An antibody Fv against archaeal prefoldin subunit beta

We start with an antibody Fv, a heavy chain (HC) paired with a light chain (LC), sitting against a charged, mostly helical patch of archaeal prefoldin subunit beta. Every structure and outcome here is a computer prediction, untested by experiment.

Here is the target: MNDMSQEMQGKIMQFQQIQQQVQTIAQQKYQIDMQVTEIEKTLEELSKLKKGADIYKSVGTILVKNNDKDGLMKELEEKKETLGIRIKTLTNQEKTLREMHQNLQKELTEAFQKEKA

And here is the starting design: VH: EVQLQESGPSLVKPSQTLSLTCSVTGDSVTDYAWSWIRKFPGNKLEYMGYIDYDGDAKYHPSLKSRISITRDTSKNQYYLQLNSVTTEDTATYYCASYALDVWGAGTTVTVSS VL: DIVLTQSPATLSVTPGDSVSLSCRASQSVGQLLHWYQQKSHESPRLLIKYADVLLSGIPSRFSGSGSGTDFTLSINSVETEDFGMYFCQQSRFYPKTFGGGTKLEIK

Here is the predicted structure of the unmutated complex.
Amino acid sequence: MNDMSQEMQGKIMQFQQIQQQVQTIAQQKYQIDMQVTEIEKTLEELSKLKKGADIYKSVGTILVKNNDKDGLMKELEEKKETLGIRIKTLTNQEKTLREMHQNLQKELTEAFQKEKA
Amino acid sequence: EVQLQESGPSLVKPSQTLSLTCSVTGDSVTDYAWSWIRKFPGNKLEYMGYIDYDGDAKYHPSLKSRISITRDTSKNQYYLQLNSVTTEDTATYYCASYALDVWGAGTTVTVSS
Amino acid sequence: DIVLTQSPATLSVTPGDSVSLSCRASQSVGQLLHWYQQKSHESPRLLIKYADVLLSGIPSRFSGSGSGTDFTLSINSVETEDFGMYFCQQSRFYPKTFGGGTKLEIK
């Protein structure tokens, strides 16, 4: 009775912790997806500008002319790739946590049914 | 107004190299980045790669060993070269802008003995 | 590579009908999903960028919705000029990939 009740309390706590971890991963994925969306929109805008077009970047309160449009495009493509790897990693972690959550839910349901009996 | 037109052979034998030209009019080929896309029989579209403002190219990973995208600024053209073709490379080939909002008319290439 | 699955493969309708075309991504592409129309013997034509942004010159009967993995192209009151192939395309992951297409045809 004591050991089974303590084990069930531990599983309930673990269930809640996994639920919080899934929510955190979902928030992180959303933030990264917003960054990637902005990068792709920026790449599209750059791709529509002629090579010689003036591009300004904000440095504090000052706009500084940037003449290296090709370098900026390469930098943004690399960052997009890096964020893509991060999203894939988070997606795999989320899948693992959801499987653990489902398994704990099953174990808790079975434990409650046995206690009733 | 930028216009794109593909040209090249309509028939290529297996194991040969497929070479296509995209002629750019209305603006300079060095003003923008440019893409190649192909459409297989059965309506499957595949992005092949692009060439950027400084002439560097990035390719689809599955094609990387046999594809080359280059340009010639004096002719206002960019090119696709696909080595060691097979019948599976039979497709309609399109040139397009990097953002895929301007497309050429397409050219159909058959790979057959 | 990200797989985009379009359904249905063929949609037969009468002009005046309203339709919805589906595109499902194998993993989230956020809002980086775009829609193209291709009529016989023509090149693809971009209709919608970023899931729901209608391009200039495209009729207002076209609209897009969705985010993540599930996307819809809607045509309110199909016109005879709308028949053809429709493709979705994602730009979130390299390489860019296209769906297998939906053929919109007259009933």

Numbering runs sequentially along each chain. Binder residues carry HC or LC, and unlabelled residues are the target's.

HC CDR1 lies against the target's loop at Lys50 and Lys51. HC CDR2 faces Asp70 and Lys74, while HC Tyr98 in CDR3 rests on Ser47 and Met73. The light chain covers the helix from Val36 to Glu44. Each variant is built on, and compared with, the best design so far, our baseline.

1. Against the target, HC Ala99 to Leu makes for a much worse predicted binder. The CDR3 alanine only grazes Glu44 and Ser47, and with leucine the complex has no reliable placement. Slight contact need not mean spare room, and the larger side chain may crowd the helix.

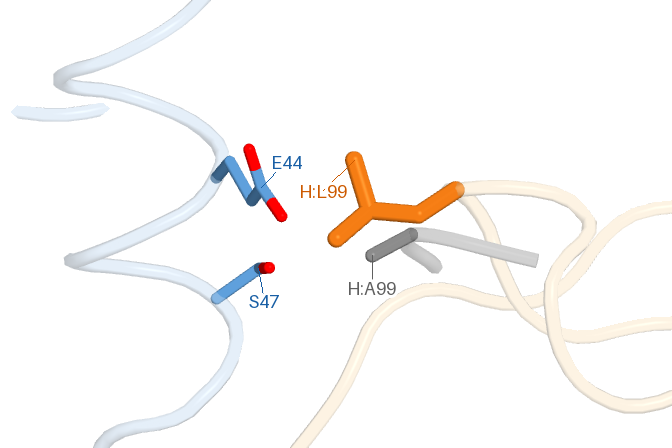
HC Ala99 to Leu beside Glu44 and Ser47, with the old side chain gray, the new one orange and target residues blue. Here and below, any dashes link polar atoms that lie close in one sampled model; the text goes by what most predictions agree on, which may be fewer bonds.

2. Next we combine HC Tyr32 to Ile, HC Asp54 to Gly and LC Leu32 to Phe, and predicted binding is far weaker than the baseline's. In the baseline, HC Tyr32 lies along Lys48, Leu49 and Lys50, HC Asp54 pairs with Lys74, and LC Leu32 rests on Val36, Thr37 and Glu40. No dependable pose emerges, and we cannot single out a cause.

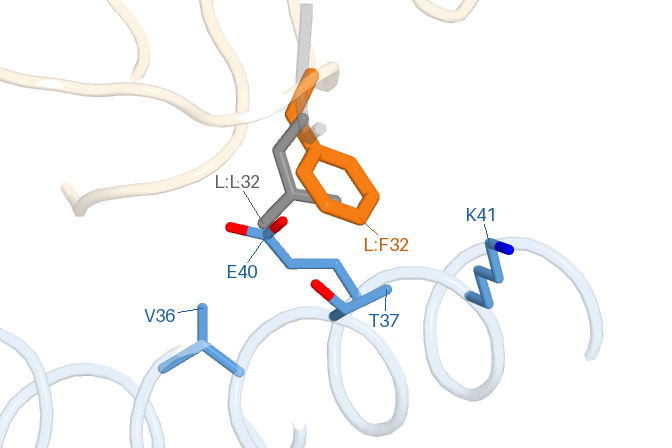
LC Leu32 to Phe with Val36, Thr37, Glu40 and Lys41.

3. The variant with HC Asp31 to Asn, HC Asp54 to Asn and LC Leu32 to Phe is predicted to bind much less strongly. It neutralizes acids lying near Lys50 and Lys74 and again puts a ring beside Glu40. Its placement is uncertain. The recurring phenylalanine is a suspect, but is never tested alone.

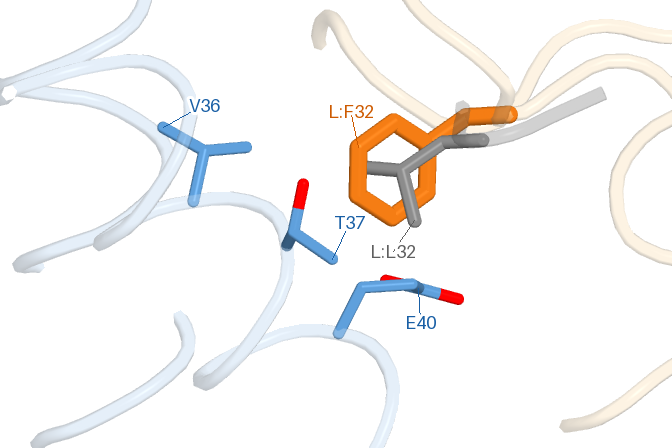
LC Leu32 to Phe with Val36, Thr37 and Glu40.

4. If HC Asp27 to Ile, HC Tyr50 to Val and HC Asp54 to Glu are engineered in, the target is expected to find a far looser partner. Isoleucine cannot keep the salt bridge to Lys50, valine shrinks a side chain grazing Glu77, and glutamate lengthens an acid already close to Asp70. Without a credible pose, these remain possible causes.

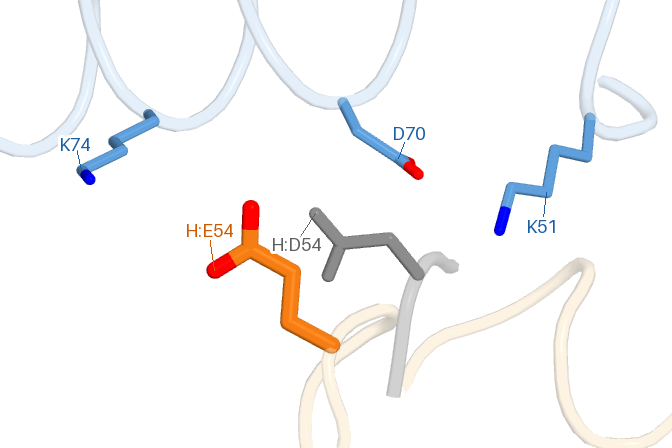
HC Asp54 to Glu with Lys51, Asp70 and Lys74.

5. It seems that HC Tyr32 to Glu, HC Asp101 to Val and LC Arg92 to Glu are together highly unfavorable to predicted binding. They remove the ring along the target's loop, an acid near Lys48 and an arginine resting on Val36. No clear pose results, so we cannot say whether packing or charge matters more.

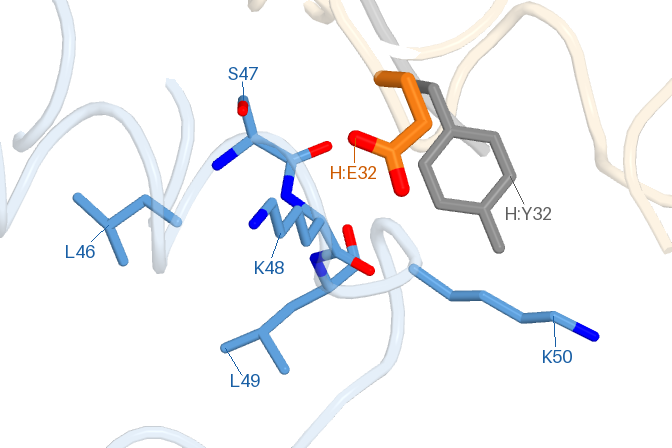
HC Tyr32 to Glu, overlaid on the earlier pose, with target residues Leu46 through Lys50.

6. Combining HC Lys58 to Glu, HC Ala99 to Pro and HC Asp101 to Ser makes for a far worse binder in the prediction. The charge reversal puts an acid where lysine pairs with Glu81, and proline may distort CDR3, which lightly touches Glu44, Ser47 and Lys48. Again, the complex cannot be placed reliably.

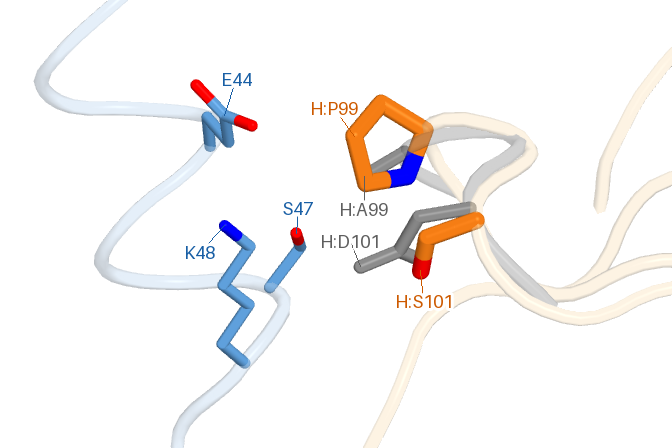
HC Ala99 to Pro and HC Asp101 to Ser, overlaid on the earlier pose, with Glu44, Ser47 and Lys48.

7. Now we assess HC Asp54 to Asn alone, and predicted binding is on par with the baseline's. Asparagine still touches Asp70, giving up both the salt bridge to Lys74 and the like-charge encounter with Asp70. Those effects plausibly cancel, and this mutation alone seems not to explain variant 3. We keep the starting design.

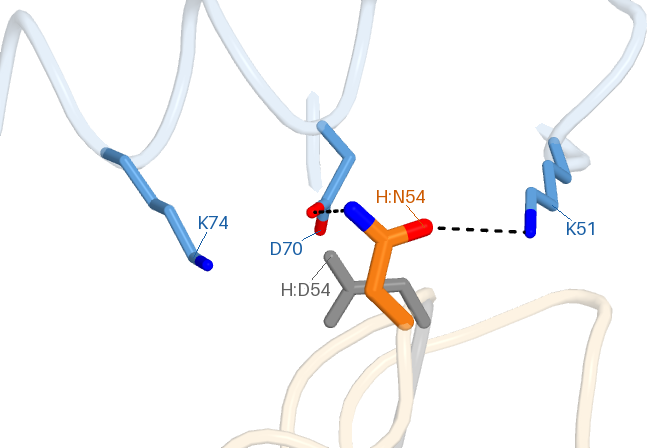
HC Asp54 to Asn with Lys51, Asp70 and Lys74.

8. The HC Tyr53 to Arg variant is predicted to bind more strongly. Tyrosine hydrogen-bonds to the backbone of Leu46 and Leu49. Arginine keeps those bonds, reaches the Ser47 backbone too and forms a salt bridge with Asp70, though it leaves Met73. Its positive, hydrogen-donating tip seems well suited to backbone carbonyls beside an acid. Elsewhere, HC Asp101 pairs with Lys48, while HC Asp54 loses Lys74. This becomes our baseline.

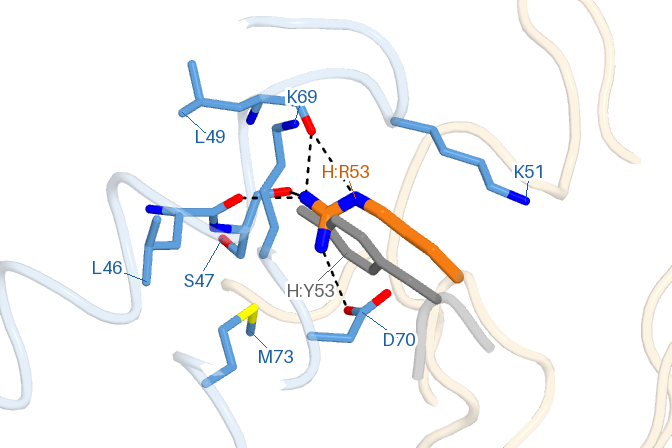
HC Tyr53 to Arg with Leu46, Ser47, Leu49, Lys51, Lys69, Asp70 and Met73.

9. With LC Leu32 to Glu engineered in, the target should find a tighter partner, by prediction. Glutamate gives up leucine's contact with Val36 and Thr37 but forms a salt bridge with Lys80, which apparently outweighs having Glu40 close by. LC Arg92 also gains a hydrogen bond to Thr37, while HC Lys58 loses Glu81. We carry this mutation forward alongside HC Arg53.

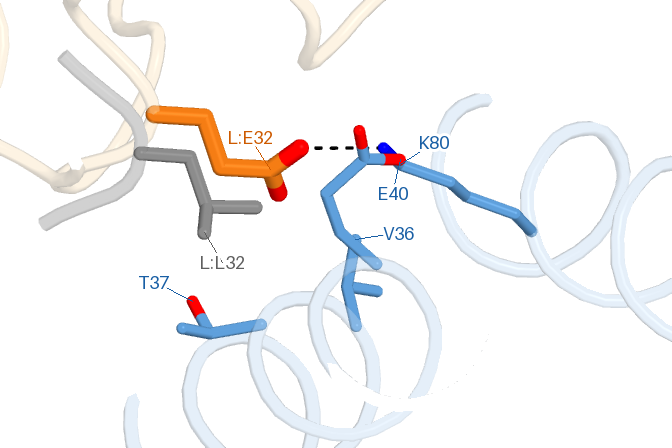
LC Leu32 to Glu with Val36, Thr37, Glu40 and Lys80.

10. Placed in the new baseline, HC Asp54 to Thr, HC Tyr98 to Asn and LC Gly30 to Asn appear very unfavorable to predicted binding. No trustworthy pose remains. HC Asp54 sits near Asp68 and Asp70, and LC Gly30 just brushes Asp33. HC Tyr98 covers Ser47 and Met73 and hydrogen-bonds to Glu77, so its loss is a plausible, unproven cause.

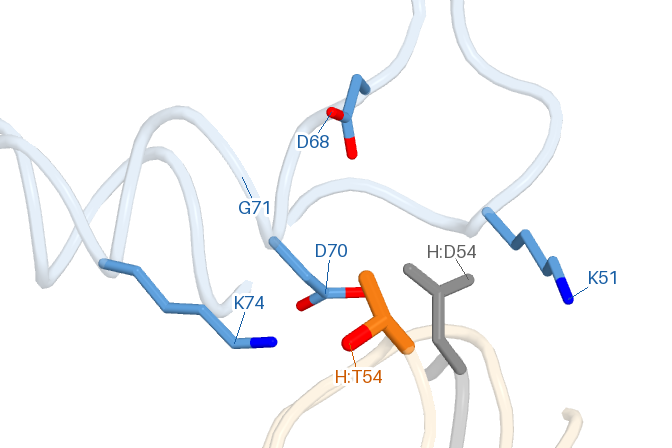
HC Asp54 to Thr, overlaid on the earlier pose, with Lys51, Asp68, Asp70 and Lys74.

11. Together, HC Asp31 to Asn, HC Tyr32 to Glu and LC Lys49 to Arg make for a much worse predicted binder. HC Asn31 still touches Lys50 but loses the backbone hydrogen bond to Lys51. HC Glu32 reaches only Lys48, leaving Leu49 and Lys50, while LC Arg49 preserves the salt bridge to Glu44. The looser hold on the loop may be responsible, despite new contacts with Leu43 and Ser47.

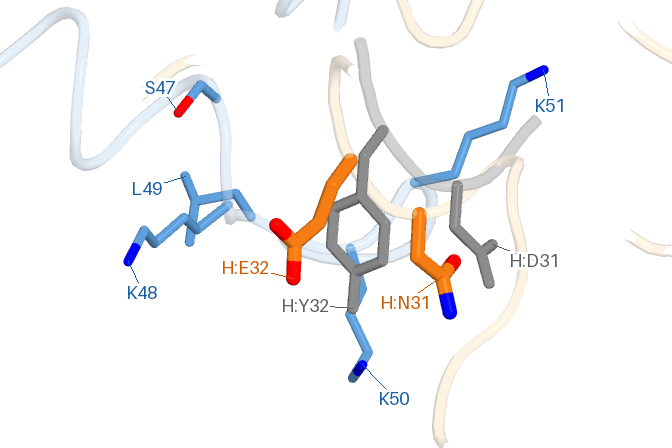
HC Asp31 to Asn and HC Tyr32 to Glu with target residues Ser47 through Lys51.

12. For the LC Lys49 to Asn variant, computed binding is far weaker than the baseline's. This framework lysine pairs with Glu44, although it also lies near Lys48. With a short, neutral asparagine, no convincing pose is found. Since nothing else changes, I infer that a long, positive side chain matters here.

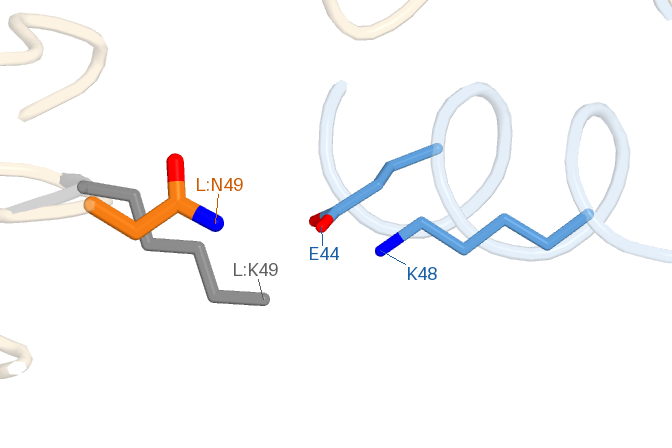
LC Lys49 to Asn, overlaid on the earlier pose, with Glu44 and Lys48.

13. The variant with HC Tyr50 to Asp, HC Ala99 to Ser and LC Ser91 to Thr is expected to bind about as strongly as the baseline. HC Tyr50 by now hydrogen-bonds to Glu77, whereas aspartate makes no lasting contact. HC Ser99 grazes the helix as alanine does. LC Thr91 trades a hydrogen bond to Glu40 for packing and keeps its backbone bond to Lys80. Small effects may offset one another, and our baseline stays.

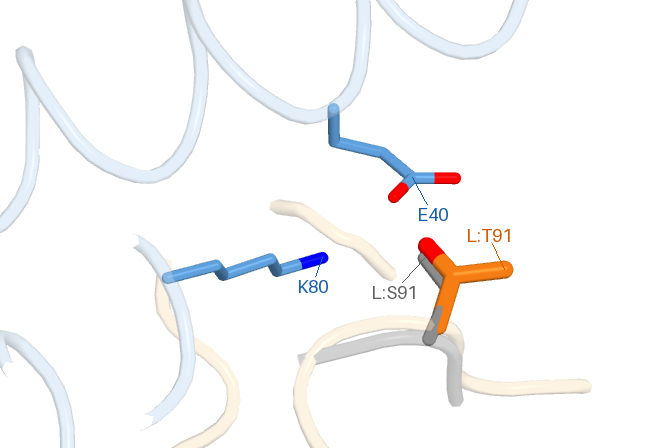
LC Ser91 to Thr with Glu40 and Lys80.

14. Put in HC Ala99 to Gln, and the target is predicted to find a looser partner. Glutamine turns a glancing touch into a hydrogen bond with Ser47. However, HC Asp52 and HC Asp56 lose their salt bridges to Lys74, and HC Asp101 loses Lys48. The extra bulk may shift the heavy chain, costing more than it gains.

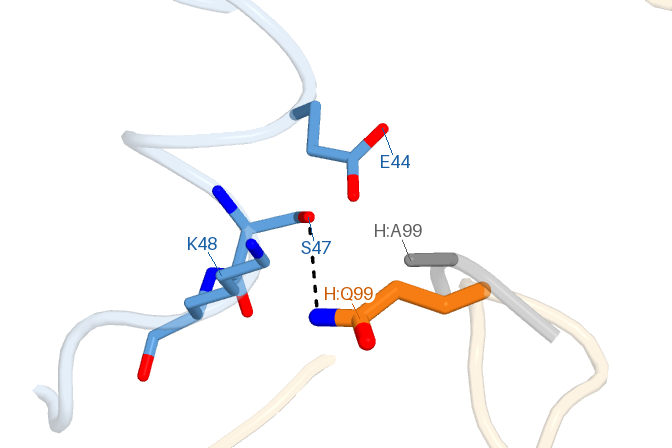
HC Ala99 to Gln with Glu44, Ser47 and Lys48.

15. It seems that HC Tyr50 to Lys, LC Ser91 to Thr and LC Phe93 to Tyr are jointly favorable to predicted binding. HC Lys50 replaces the hydrogen bond to Glu77 with a salt bridge. LC Tyr93 still lies on Gly84 and now reaches Lys88, and LC Thr91 behaves as in variant 13. Charge pairing and broader contact could both help, though neither is isolated. All three join the baseline.

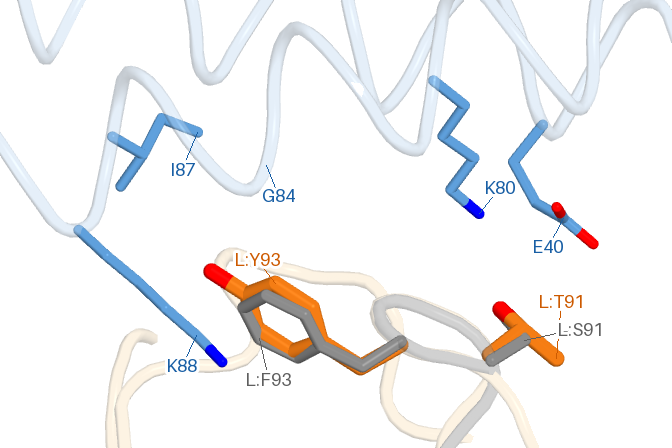
LC Phe93 to Tyr and LC Ser91 to Thr with Glu40, Lys80, Gly84, Ile87 and Lys88.

16. Against the target, LC Tyr50 to Leu makes for a worse predicted binder. This CDR2 tyrosine lies across Glu40 and Lys41 and hydrogen-bonds to Glu44. Leucine retains only Lys41, suggesting that this polar helix face suits a broad ring with a hydroxyl.

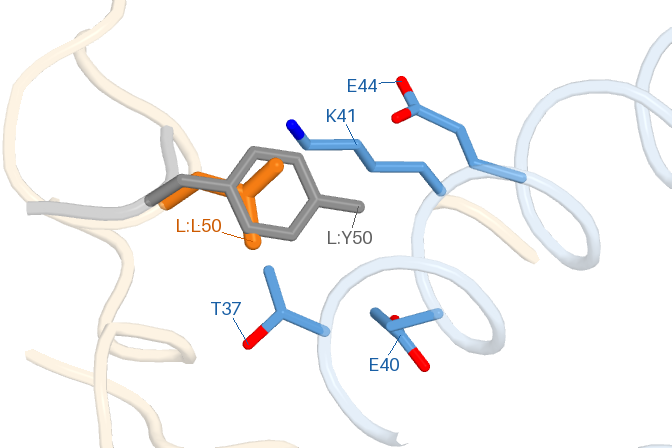
LC Tyr50 to Leu with Thr37, Glu40, Lys41 and Glu44.

17. With HC Asp31 to Gln, HC Tyr32 to Asn and LC Tyr50 to Asn, modelled binding is far weaker than the baseline's. The mutations alter the contacts with the Lys50 loop and remove the ring over Glu40 and Lys41. Disturbing both regions may be too much, but no firm pose is available to tell us.

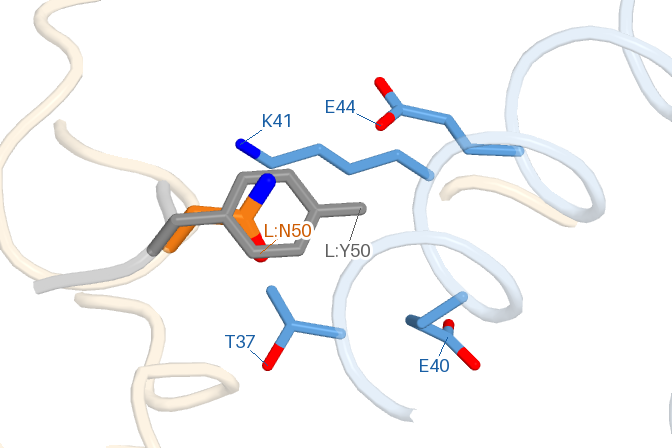
LC Tyr50 to Asn, overlaid on the earlier pose, with Thr37, Glu40, Lys41 and Glu44.

18. The HC Ala99 to Leu variant, now built on the current baseline, is predicted to bind less strongly. This time we have a pose, with leucine pressing on Glu44 and Lys48, which alanine only brushes. HC Asp101 loses its salt bridge to Lys48, and HC Arg53 its bond to the Ser47 backbone. As with glutamine, bulk here appears to disrupt other contacts.

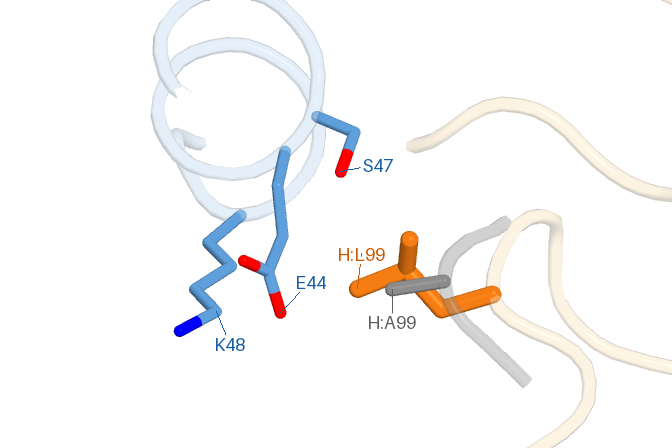
HC Ala99 to Leu with Glu44, Ser47 and Lys48.

Our best design is therefore variant 15, carrying HC Tyr50 to Lys, HC Tyr53 to Arg, LC Leu32 to Glu, LC Ser91 to Thr and LC Phe93 to Tyr. It is predicted to bind far better than the start, with a confidently modelled interface.

Its sequence is: VH: EVQLQESGPSLVKPSQTLSLTCSVTGDSVTDYAWSWIRKFPGNKLEYMGKIDRDGDAKYHPSLKSRISITRDTSKNQYYLQLNSVTTEDTATYYCASYALDVWGAGTTVTVSS VL: DIVLTQSPATLSVTPGDSVSLSCRASQSVGQELHWYQQKSHESPRLLIKYADVLLSGIPSRFSGSGSGTDFTLSINSVETEDFGMYFCQQTRYYPKTFGGGTKLEIK

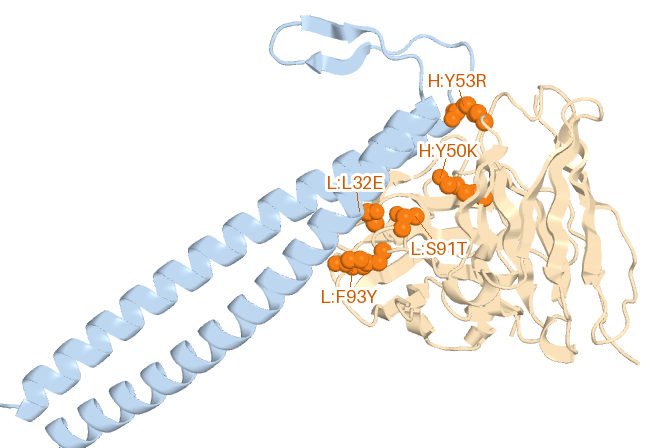
The whole final complex, with the target pale blue, the binder pale orange and side chains that differ from the start as orange spheres.

So what does this target want? The predictions favor well-placed complementary charges: arginine at HC 53 for Asp70 and the nearby backbone, glutamate at LC 32 for Lys80, and lysine at LC 49 for Glu44. They also favor tyrosine at LC 50, lying across the helix.

With evidence only from combined mutations, they support HC Lys50 facing Glu77 and LC Tyr93 reaching Lys88, with LC Thr91 accommodated. The same caveat applies to keeping HC Asp27, HC Asp31 and HC Tyr32 on the lysine-rich loop, and HC Tyr98 over Met73. HC Asp52, HC Asp56 and HC Asp101 complete the modelled interface by pairing with Lys74 and Lys48.

The predictions argue against bulk at HC 99, where alanine fits, and against stripping the charge from LC 49 or the ring from LC 50. Above all, they favor new contacts that leave the rest of the interface largely intact.